# Editing a nanobody against a bulb-type lectin domain

The target is a bulb-type lectin domain-containing protein from Mucilaginibacter.

Target sequence: MRYTIDLNKITLANGYSIEFNYKIKKTLTVHDVVIIVIDPPYDVIYNYNVFAISLTGDFLWRIGEIGSYCWESDHCPYVEAIVNENHELVLFNWCDTAVIVNYQTGQVIRTYQTK

Starting nanobody, numbered sequentially along the chain: EVQLVESGGGLVQAGGSLRLSCVASGITVGNSILAWYRQPPGNERDWVATISGTSANYADSVKGRFTVSRDNAKNTLYLQMNSLEPEDTATYYCWDYSKDIWGQGTLVTVSS

A model of the two together, with the target as the first chain:
Amino acid sequence: MRYTIDLNKITLANGYSIEFNYKIKKTLTVHDVVIIVIDPPYDVIYNYNVFAISLTGDFLWRIGEIGSYCWESDHCPYVEAIVNENHELVLFNWCDTAVIVNYQTGQVIRTYQTK
Amino acid sequence: EVQLVESGGGLVQAGGSLRLSCVASGITVGNSILAWYRQPPGNERDWVATISGTSANYADSVKGRFTVSRDNAKNTLYLQMNSLEPEDTATYYCWDYSKDIWGQGTLVTVSS
Repeated sequence: MRYTIDLNKITLANGYSIEFNYKIKKTLTVHDVVIIVIDPPYDVIYNYNVFAISLTGDFLWRIGEIGSYCWESDHCPYVEAIVNENHELVLFNWCDTAVIVNYQTGQVIRTYQTK
Repeated sequence: EVQLVESGGGLVQAGGSLRLSCVASGITVGNSILAWYRQPPGNERDWVATISGTSANYADSVKGRFTVSRDNAKNTLYLQMNSLEPEDTATYYCWDYSKDIWGQGTLVTVSS
């Protein structure tokens, strides 16, 4: 087991731990990068809710703004992360947008609507 | 309640050194993703350095001159700034990525 999750806390195999504002909803490991999706409360706007760290706890990136389809004032947190058939990291937000992201840098490569 | 309080800013001559402190309460600096940002007069906040896990990362403009560190016993984040230049003049802020909390800032002025 390369890490453990306890509510809002991730503890890595080297004993290093990081605590977030809200519960961790999902994690996904892409090679040596841990993708962390945070679960904000319904009454909080927290749309940049995806973080990436190394297996030793080093910060790599946090998801940023994706353009005009996801407004800062809308409740559009990410709810899912997968690796697709083309080996790309895909994040899905609550507002029907899929975001393809460079897993090493967090750079948004492209987006598409899922409806 | 989480609070970050910066200190150690002041007036320093070019080529000089200064150490900034960010004292945290309500979080544990050893369990946090922490960063220094700076805001030059009339400009936006620029990223300076981040520390998490076993290492730190630095903006190209400060590599080799600035060092970020933590003292877990004092729950304090530090920024050691060496070889200061007038372009380093800014208000320096500490920030907790995982808690979305900013400090109040401390002003650094580098004179020629």

All structures and effects on binding described here are computed predictions, not measurements.

1. The first candidate makes S55R+D100Y in the starting binder, our initial parent sequence. S55 in CDR2 hydrogen-bonds to target D58, and D100 in CDR3 forms a salt bridge with target R62. This form is predicted to grip the target about as tightly, so the parent stays. R55 pairs with D58, while Y100 lies against target Y46, Y48 and R62. The new contacts may simply offset those given up.

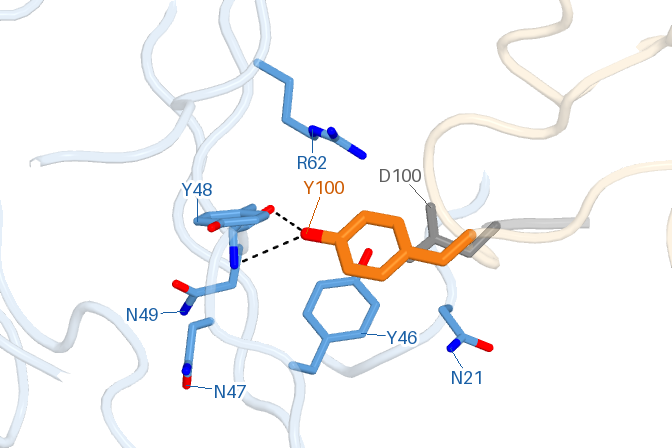
D100Y beside target Y46, Y48 and R62, with the old side chain gray, the new one orange and target residues blue. Throughout, dashed lines are the polar contacts of just the one model drawn; the description keeps to bonds found in a majority of the models.

2. In S52N+S98Y, the CDR2 serine being replaced touches target G57, D58 and F59, and the CDR3 serine touches target E19, F20 and N21. Predicted affinity comes out far behind the parent's. No reliable binding arrangement emerges, perhaps because one of the larger side chains does not fit.

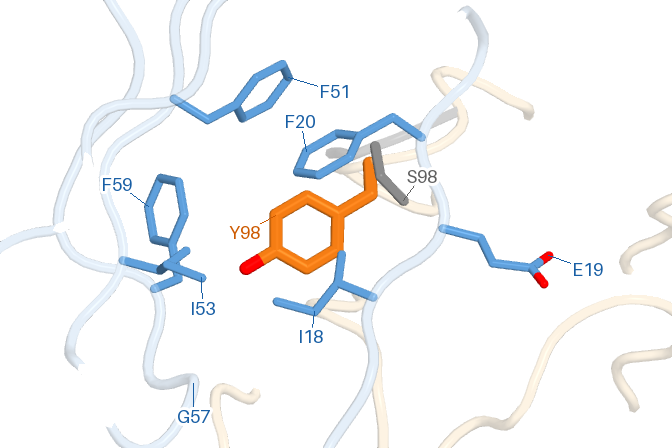
S98Y near target E19, F20 and F51.

3. Next is G53L+W95Y. The backbone of G53 in CDR2 hydrogen-bonds to target Y16 and G57, while W95 in CDR3 only grazes target R62. Modelled engagement wanes. L53 rests on Y16 and Y95 bonds to R62, but the glycine's hydrogen bonds vanish, as do several from CDR1. These losses may outweigh the gains.

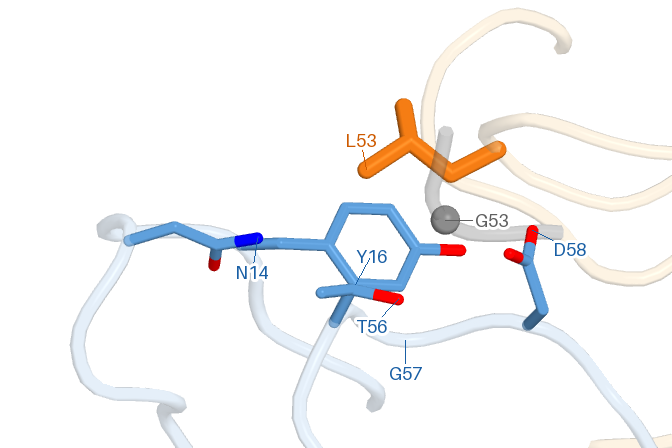
G53L near target Y16 and G57.

4. G30R+G53L changes the same glycine along with G30 in CDR1, whose backbone also bonds to target Y16. This form is predicted to grip less tightly. R30 keeps its backbone bond, but L53 again trades hydrogen bonds for nonpolar contact, and binder N31 loses its bonds to target S17 and E19. Leucine, common to both candidates, is the likely liability.

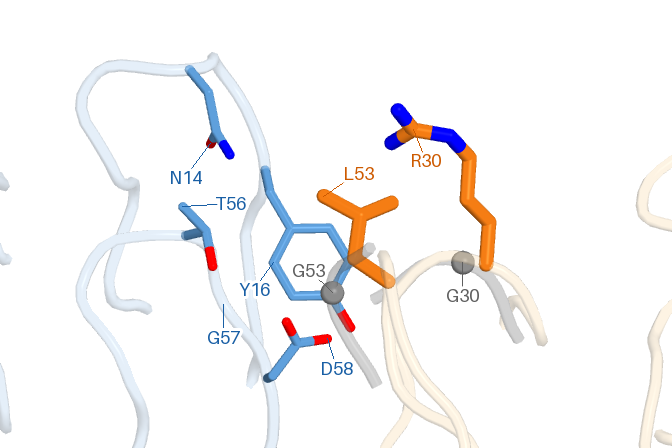
G53L+G30R around target Y16 and G57.

5. G53F+K99R alters G53, with its bonds to target Y16 and G57, and K99 in CDR3, which touches and bonds to target F20 and N21. Computed affinity falls far behind. The binder has no dependable placement, so contacts cannot explain the drop.

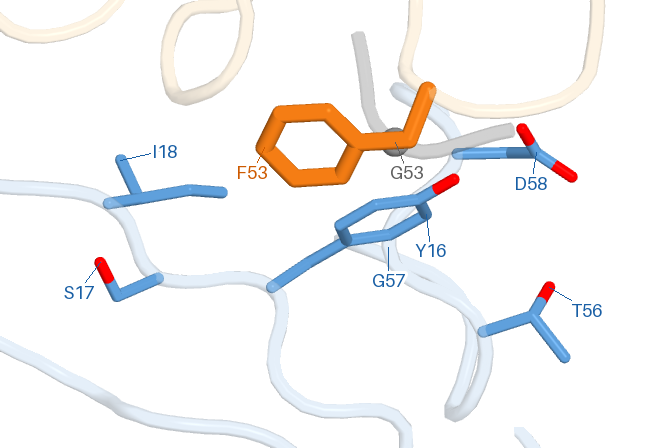
G53F near target Y16, G57 and D58.

6. S52R+S98R replaces the serines facing target G57 to F59 and E19 to N21. Predicted engagement wanes sharply, and the complex becomes uncertain. Arginine is long and charged, and may be hard to accommodate beside the aromatic rings at either site.

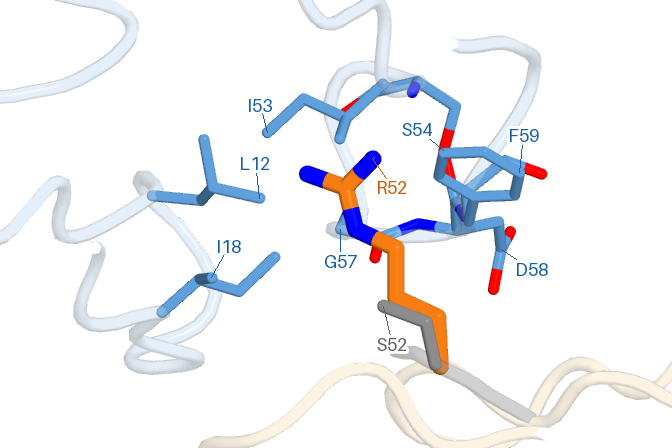
S52R laid onto the parent's pose, near target G57, D58 and F59.

7. In I33V+T50I, I33 of CDR1 sits against target I18 and F59, and T50 of CDR2 also meets F59. This form is expected to grip far less tightly. No trustworthy pose is found. Both edits are modest, which suggests that the fit around F59 is sensitive to shape.

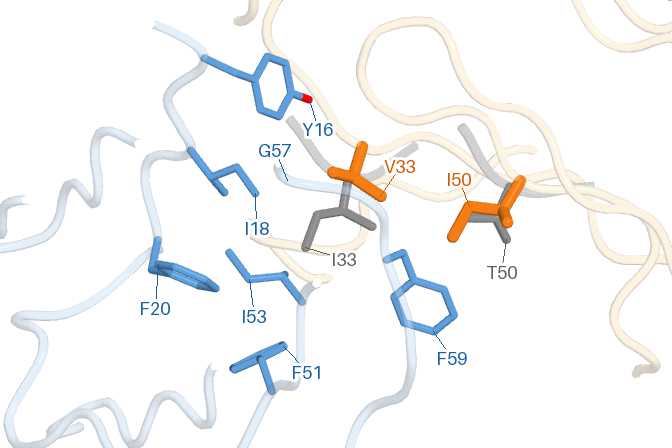
I33V+T50I around target I18 and F59.

8. G30R+G53Y edits the glycines whose backbones bond to target Y16 and, for G53, to G57. Predicted affinity comes out ahead, and this becomes the parent sequence. Both new residues lie against Y16. Y53 also contacts target D58 and bonds to it through its backbone, while binder S52 gains bonds to D58 and F59. Only position 53 differs from candidate 4, so tyrosine appears to suit this partly polar surface better than leucine.

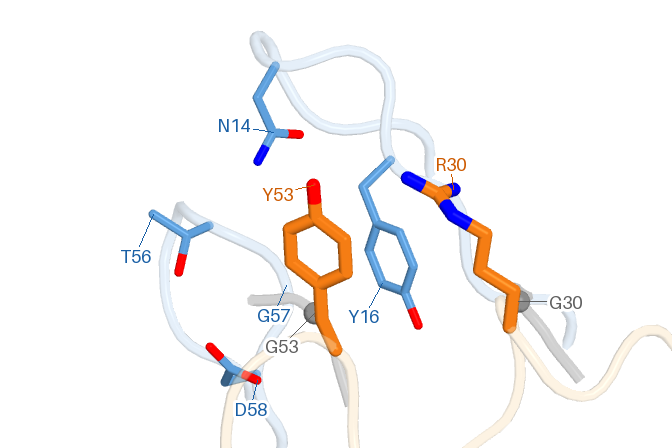
G53Y+G30R around target Y16 and D58.

9. S32G+S52R changes S32 in CDR1, which brushes target Y16, and S52, now bonded to target D58 and F59. Modelled engagement drops steeply, with no credible pose. Arginine could in principle pair with D58, but here it may lack the room. Glycine may also loosen CDR1.

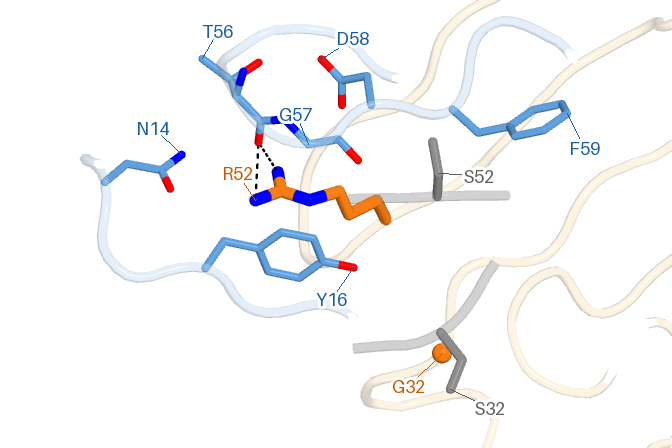
S52R+S32G near target Y16, D58 and F59.

10. Y53F+Y97D replaces Y53, against target Y16 and D58, and Y97 in CDR3, against target F59. This form is predicted to grip much less tightly, and its placement is unresolved. Losing the hydroxyl at 53 could matter, as could putting a charge beside the nonpolar F59.

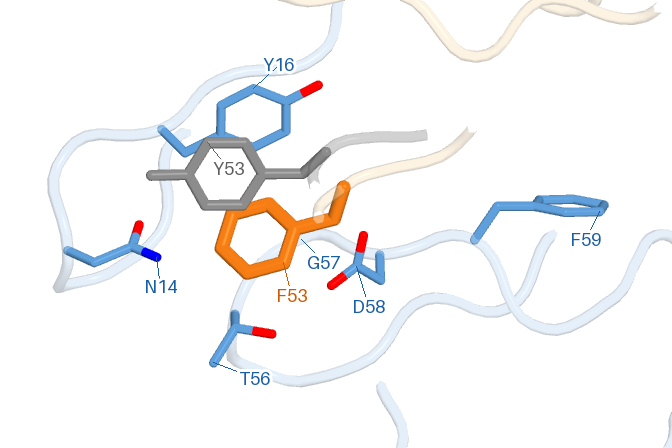
Y53F laid onto the parent's pose, near target Y16 and D58.

11. Y53H+S98I changes that same Y53 and also S98, which touches target F20 and bonds to the backbone of E19 and N21. Computed affinity comes out ahead, and both edits carry forward. H53 stays against Y16 and adds a hydrogen bond to the backbone of target T56. I98 reaches the hydrophobic target residues I18, F20 and F51. Either gain might compensate for the salt bridge lost between binder K99 and target E19.

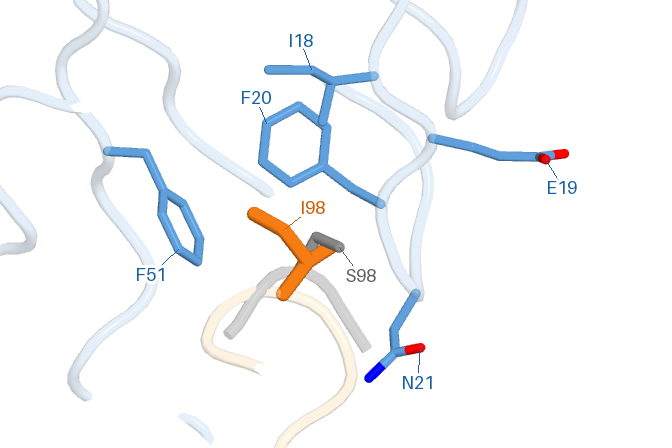
S98I near target I18, F20 and F51.

12. In R30Y+K99R, R30 bonds to target Y16 through its backbone, and K99 now only skims target E19 to N21. Predicted engagement intensifies, giving a new parent sequence. Y30 keeps the backbone bond and lays its side chain against Y16. R99 touches N21 and bonds to the backbone of E19. Both plausibly make fuller use of their sites, though their contributions cannot be separated.

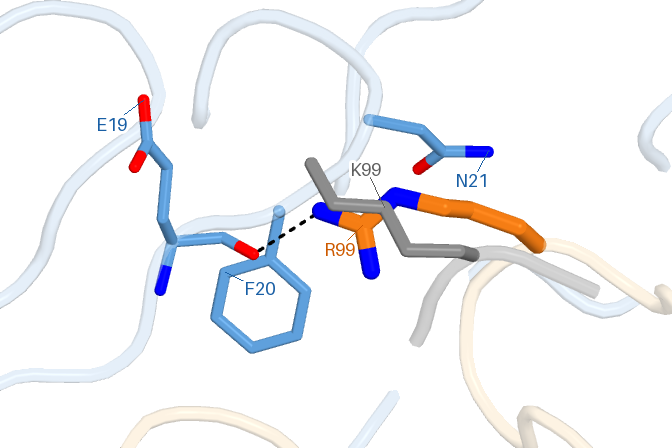
K99R beside target E19, F20 and N21.

13. I98T+R99H alters I98, which contacts target F20, N21, Y46 and F51, and R99, which contacts target E19 and N21. This form is predicted to grip about as tightly, and the parent is kept. T98 retains F20 but loses F51, while both new residues make backbone bonds to N21. Those bonds may make up for the reduced hydrophobic contact.

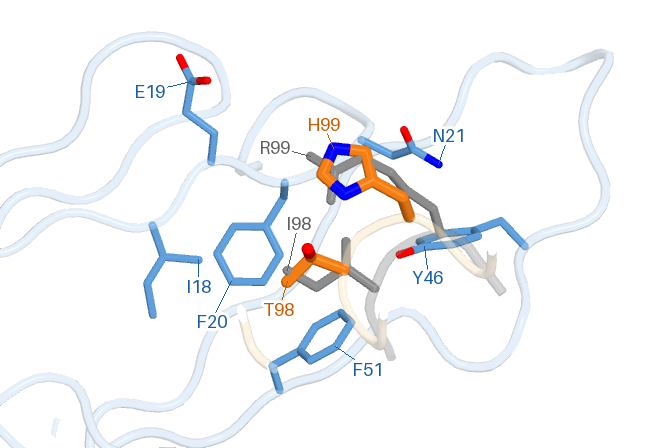
I98T+R99H near target F20, N21 and F51.

14. I33T+D100L changes I33, against target F59, and D100, salt-bridged to target R62. Predicted affinity lands far behind. T33 still meets F59 and L100 touches target Y46 and R62, but the salt bridge is gone and binder S52 and H53 lose contacts. Candidate 1 tolerated losing that bridge, so the polar threonine beside F59 may share responsibility.

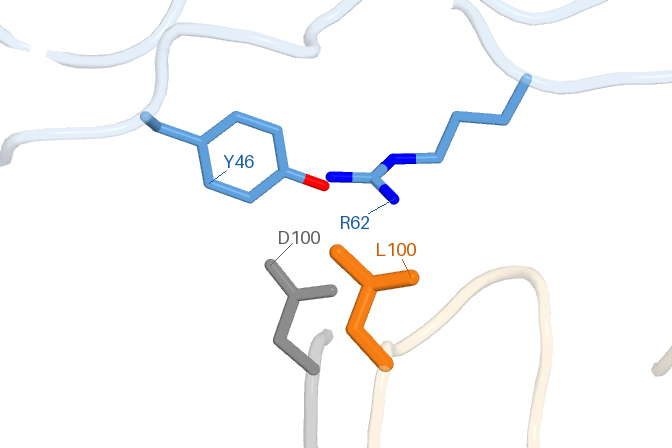
D100L beside target Y46 and R62.

15. Y97R+I98D replaces Y97, whose backbone bonds to target R62, and I98, nestled against target F20 and F51. Modelled engagement wanes greatly, leaving no reliable pose. Burying charges in this largely aromatic patch is probably costly, and R97 might also repel R62.

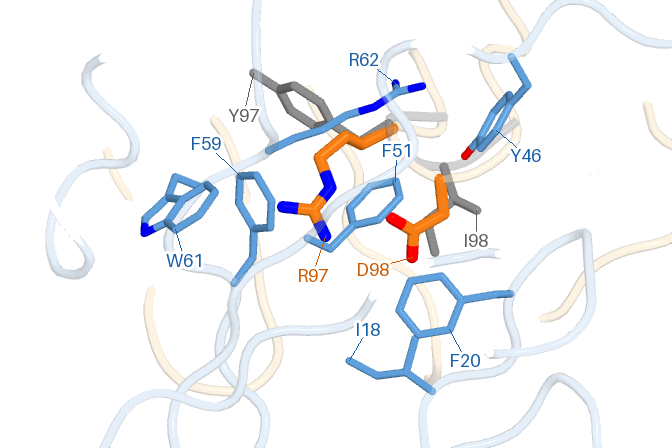
I98D+Y97R laid onto the parent's pose, near target F20, F51 and R62.

16. Y30G+H53G restores the original glycines. Y30 and H53 both lie against target Y16, and H53 also contacts target T56 to D58. This form is expected to grip about as tightly, so the parent stands. G30 makes little contact, but G53 and binder S52 recover their bonds to G57. With I98 and R99 present, the two rings appear dispensable, perhaps because CDR2 has another way to bond.

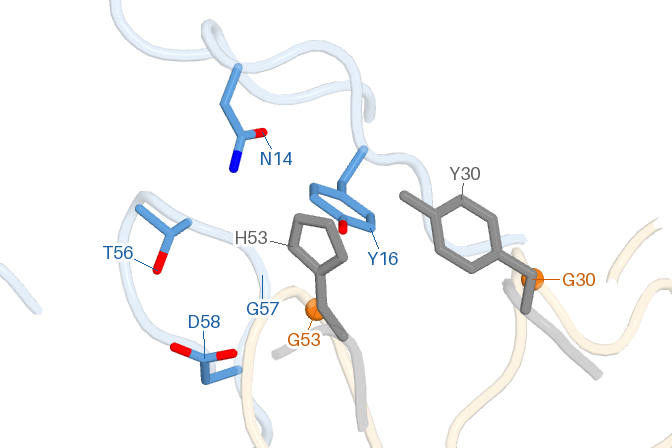
H53G+Y30G around target Y16, G57 and D58.

17. I98M+R99E edits I98, against target F20 and F51, and R99, bonded to the backbone of target E19. Computed affinity comes out far behind. M98 keeps broad contact with the hydrophobic patch, whereas E99 touches target N21 but loses the bond. Repulsion between E99 and E19 is a plausible cause, though methionine may contribute.

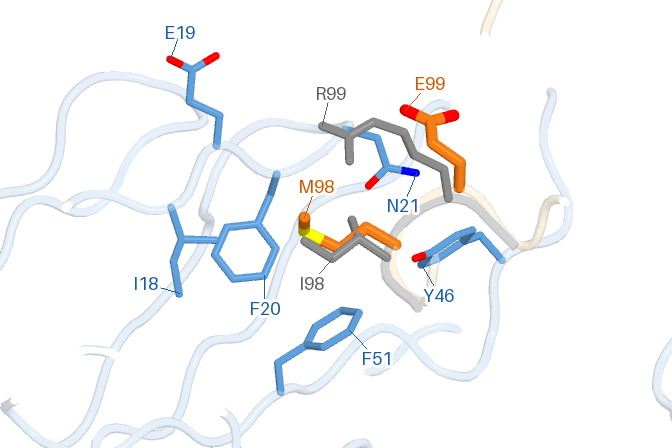
I98M+R99E near target E19, F20 and F51.

18. S52Y+I98N changes S52, bonded to target D58 and F59, and I98, on target F20 and F51. Predicted engagement fades sharply, with no dependable complex. Tyrosine may crowd the serine's site, and asparagine's amide may be poorly satisfied among aromatic rings.

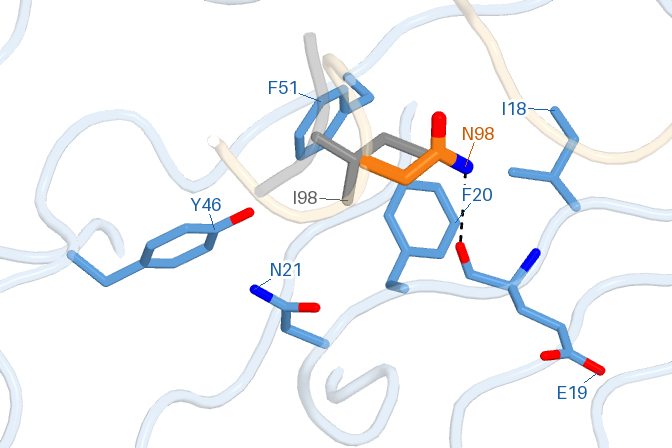
I98N near target F20 and F51.

The best design is candidate 12, which carries G30Y+G53H+S98I+K99R relative to the start. It is predicted to bind far better than the starting nanobody, with a confidently modelled interface.

Final sequence: EVQLVESGGGLVQAGGSLRLSCVASGITVYNSILAWYRQPPGNERDWVATISHTSANYADSVKGRFTVSRDNAKNTLYLQMNSLEPEDTATYYCWDYIRDIWGQGTLVTVSS

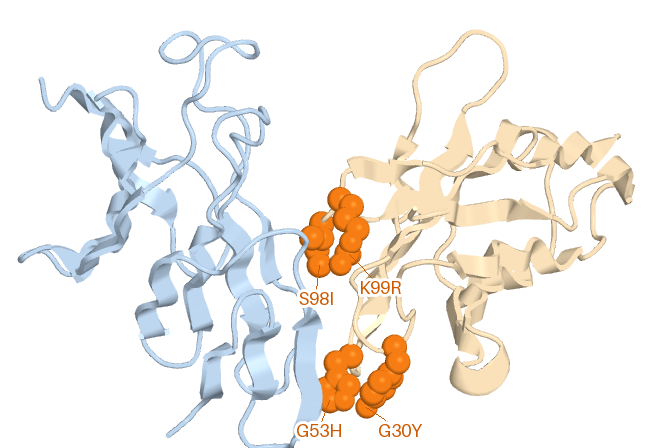
The final complex, with the target pale blue, the binder pale orange and the changed side chains as orange spheres.

The predictions favor a binder whose CDR1 meets target Y16 and S17, whose CDR2 hydrogen-bonds around target D58, and whose CDR3 covers target F20 and F51 and reaches R62. Because edits came in pairs, preferences at single positions remain inferences.

Near target D58 and F59, they favor keeping the binder's small S52, the hydrogen-bonding T54, and I33 and T50. Every candidate that enlarges S52 or alters I33 fares far worse. Beside target Y16, binder position 53 accepts glycine or a polar ring, histidine or tyrosine, while candidates with leucine or phenylalanine fall behind. Position 30 is more permissive, accepting glycine, arginine or tyrosine.

In CDR3, the predictions favor Y97 followed by a compact, uncharged residue at 98, preferably isoleucine, with threonine tolerated. Position 99 suits arginine or histidine, and D100 supplies a partner for target R62. The changes to avoid are bulk at 52, charge at 97 or 98, and an acidic side chain at 99 beside target E19.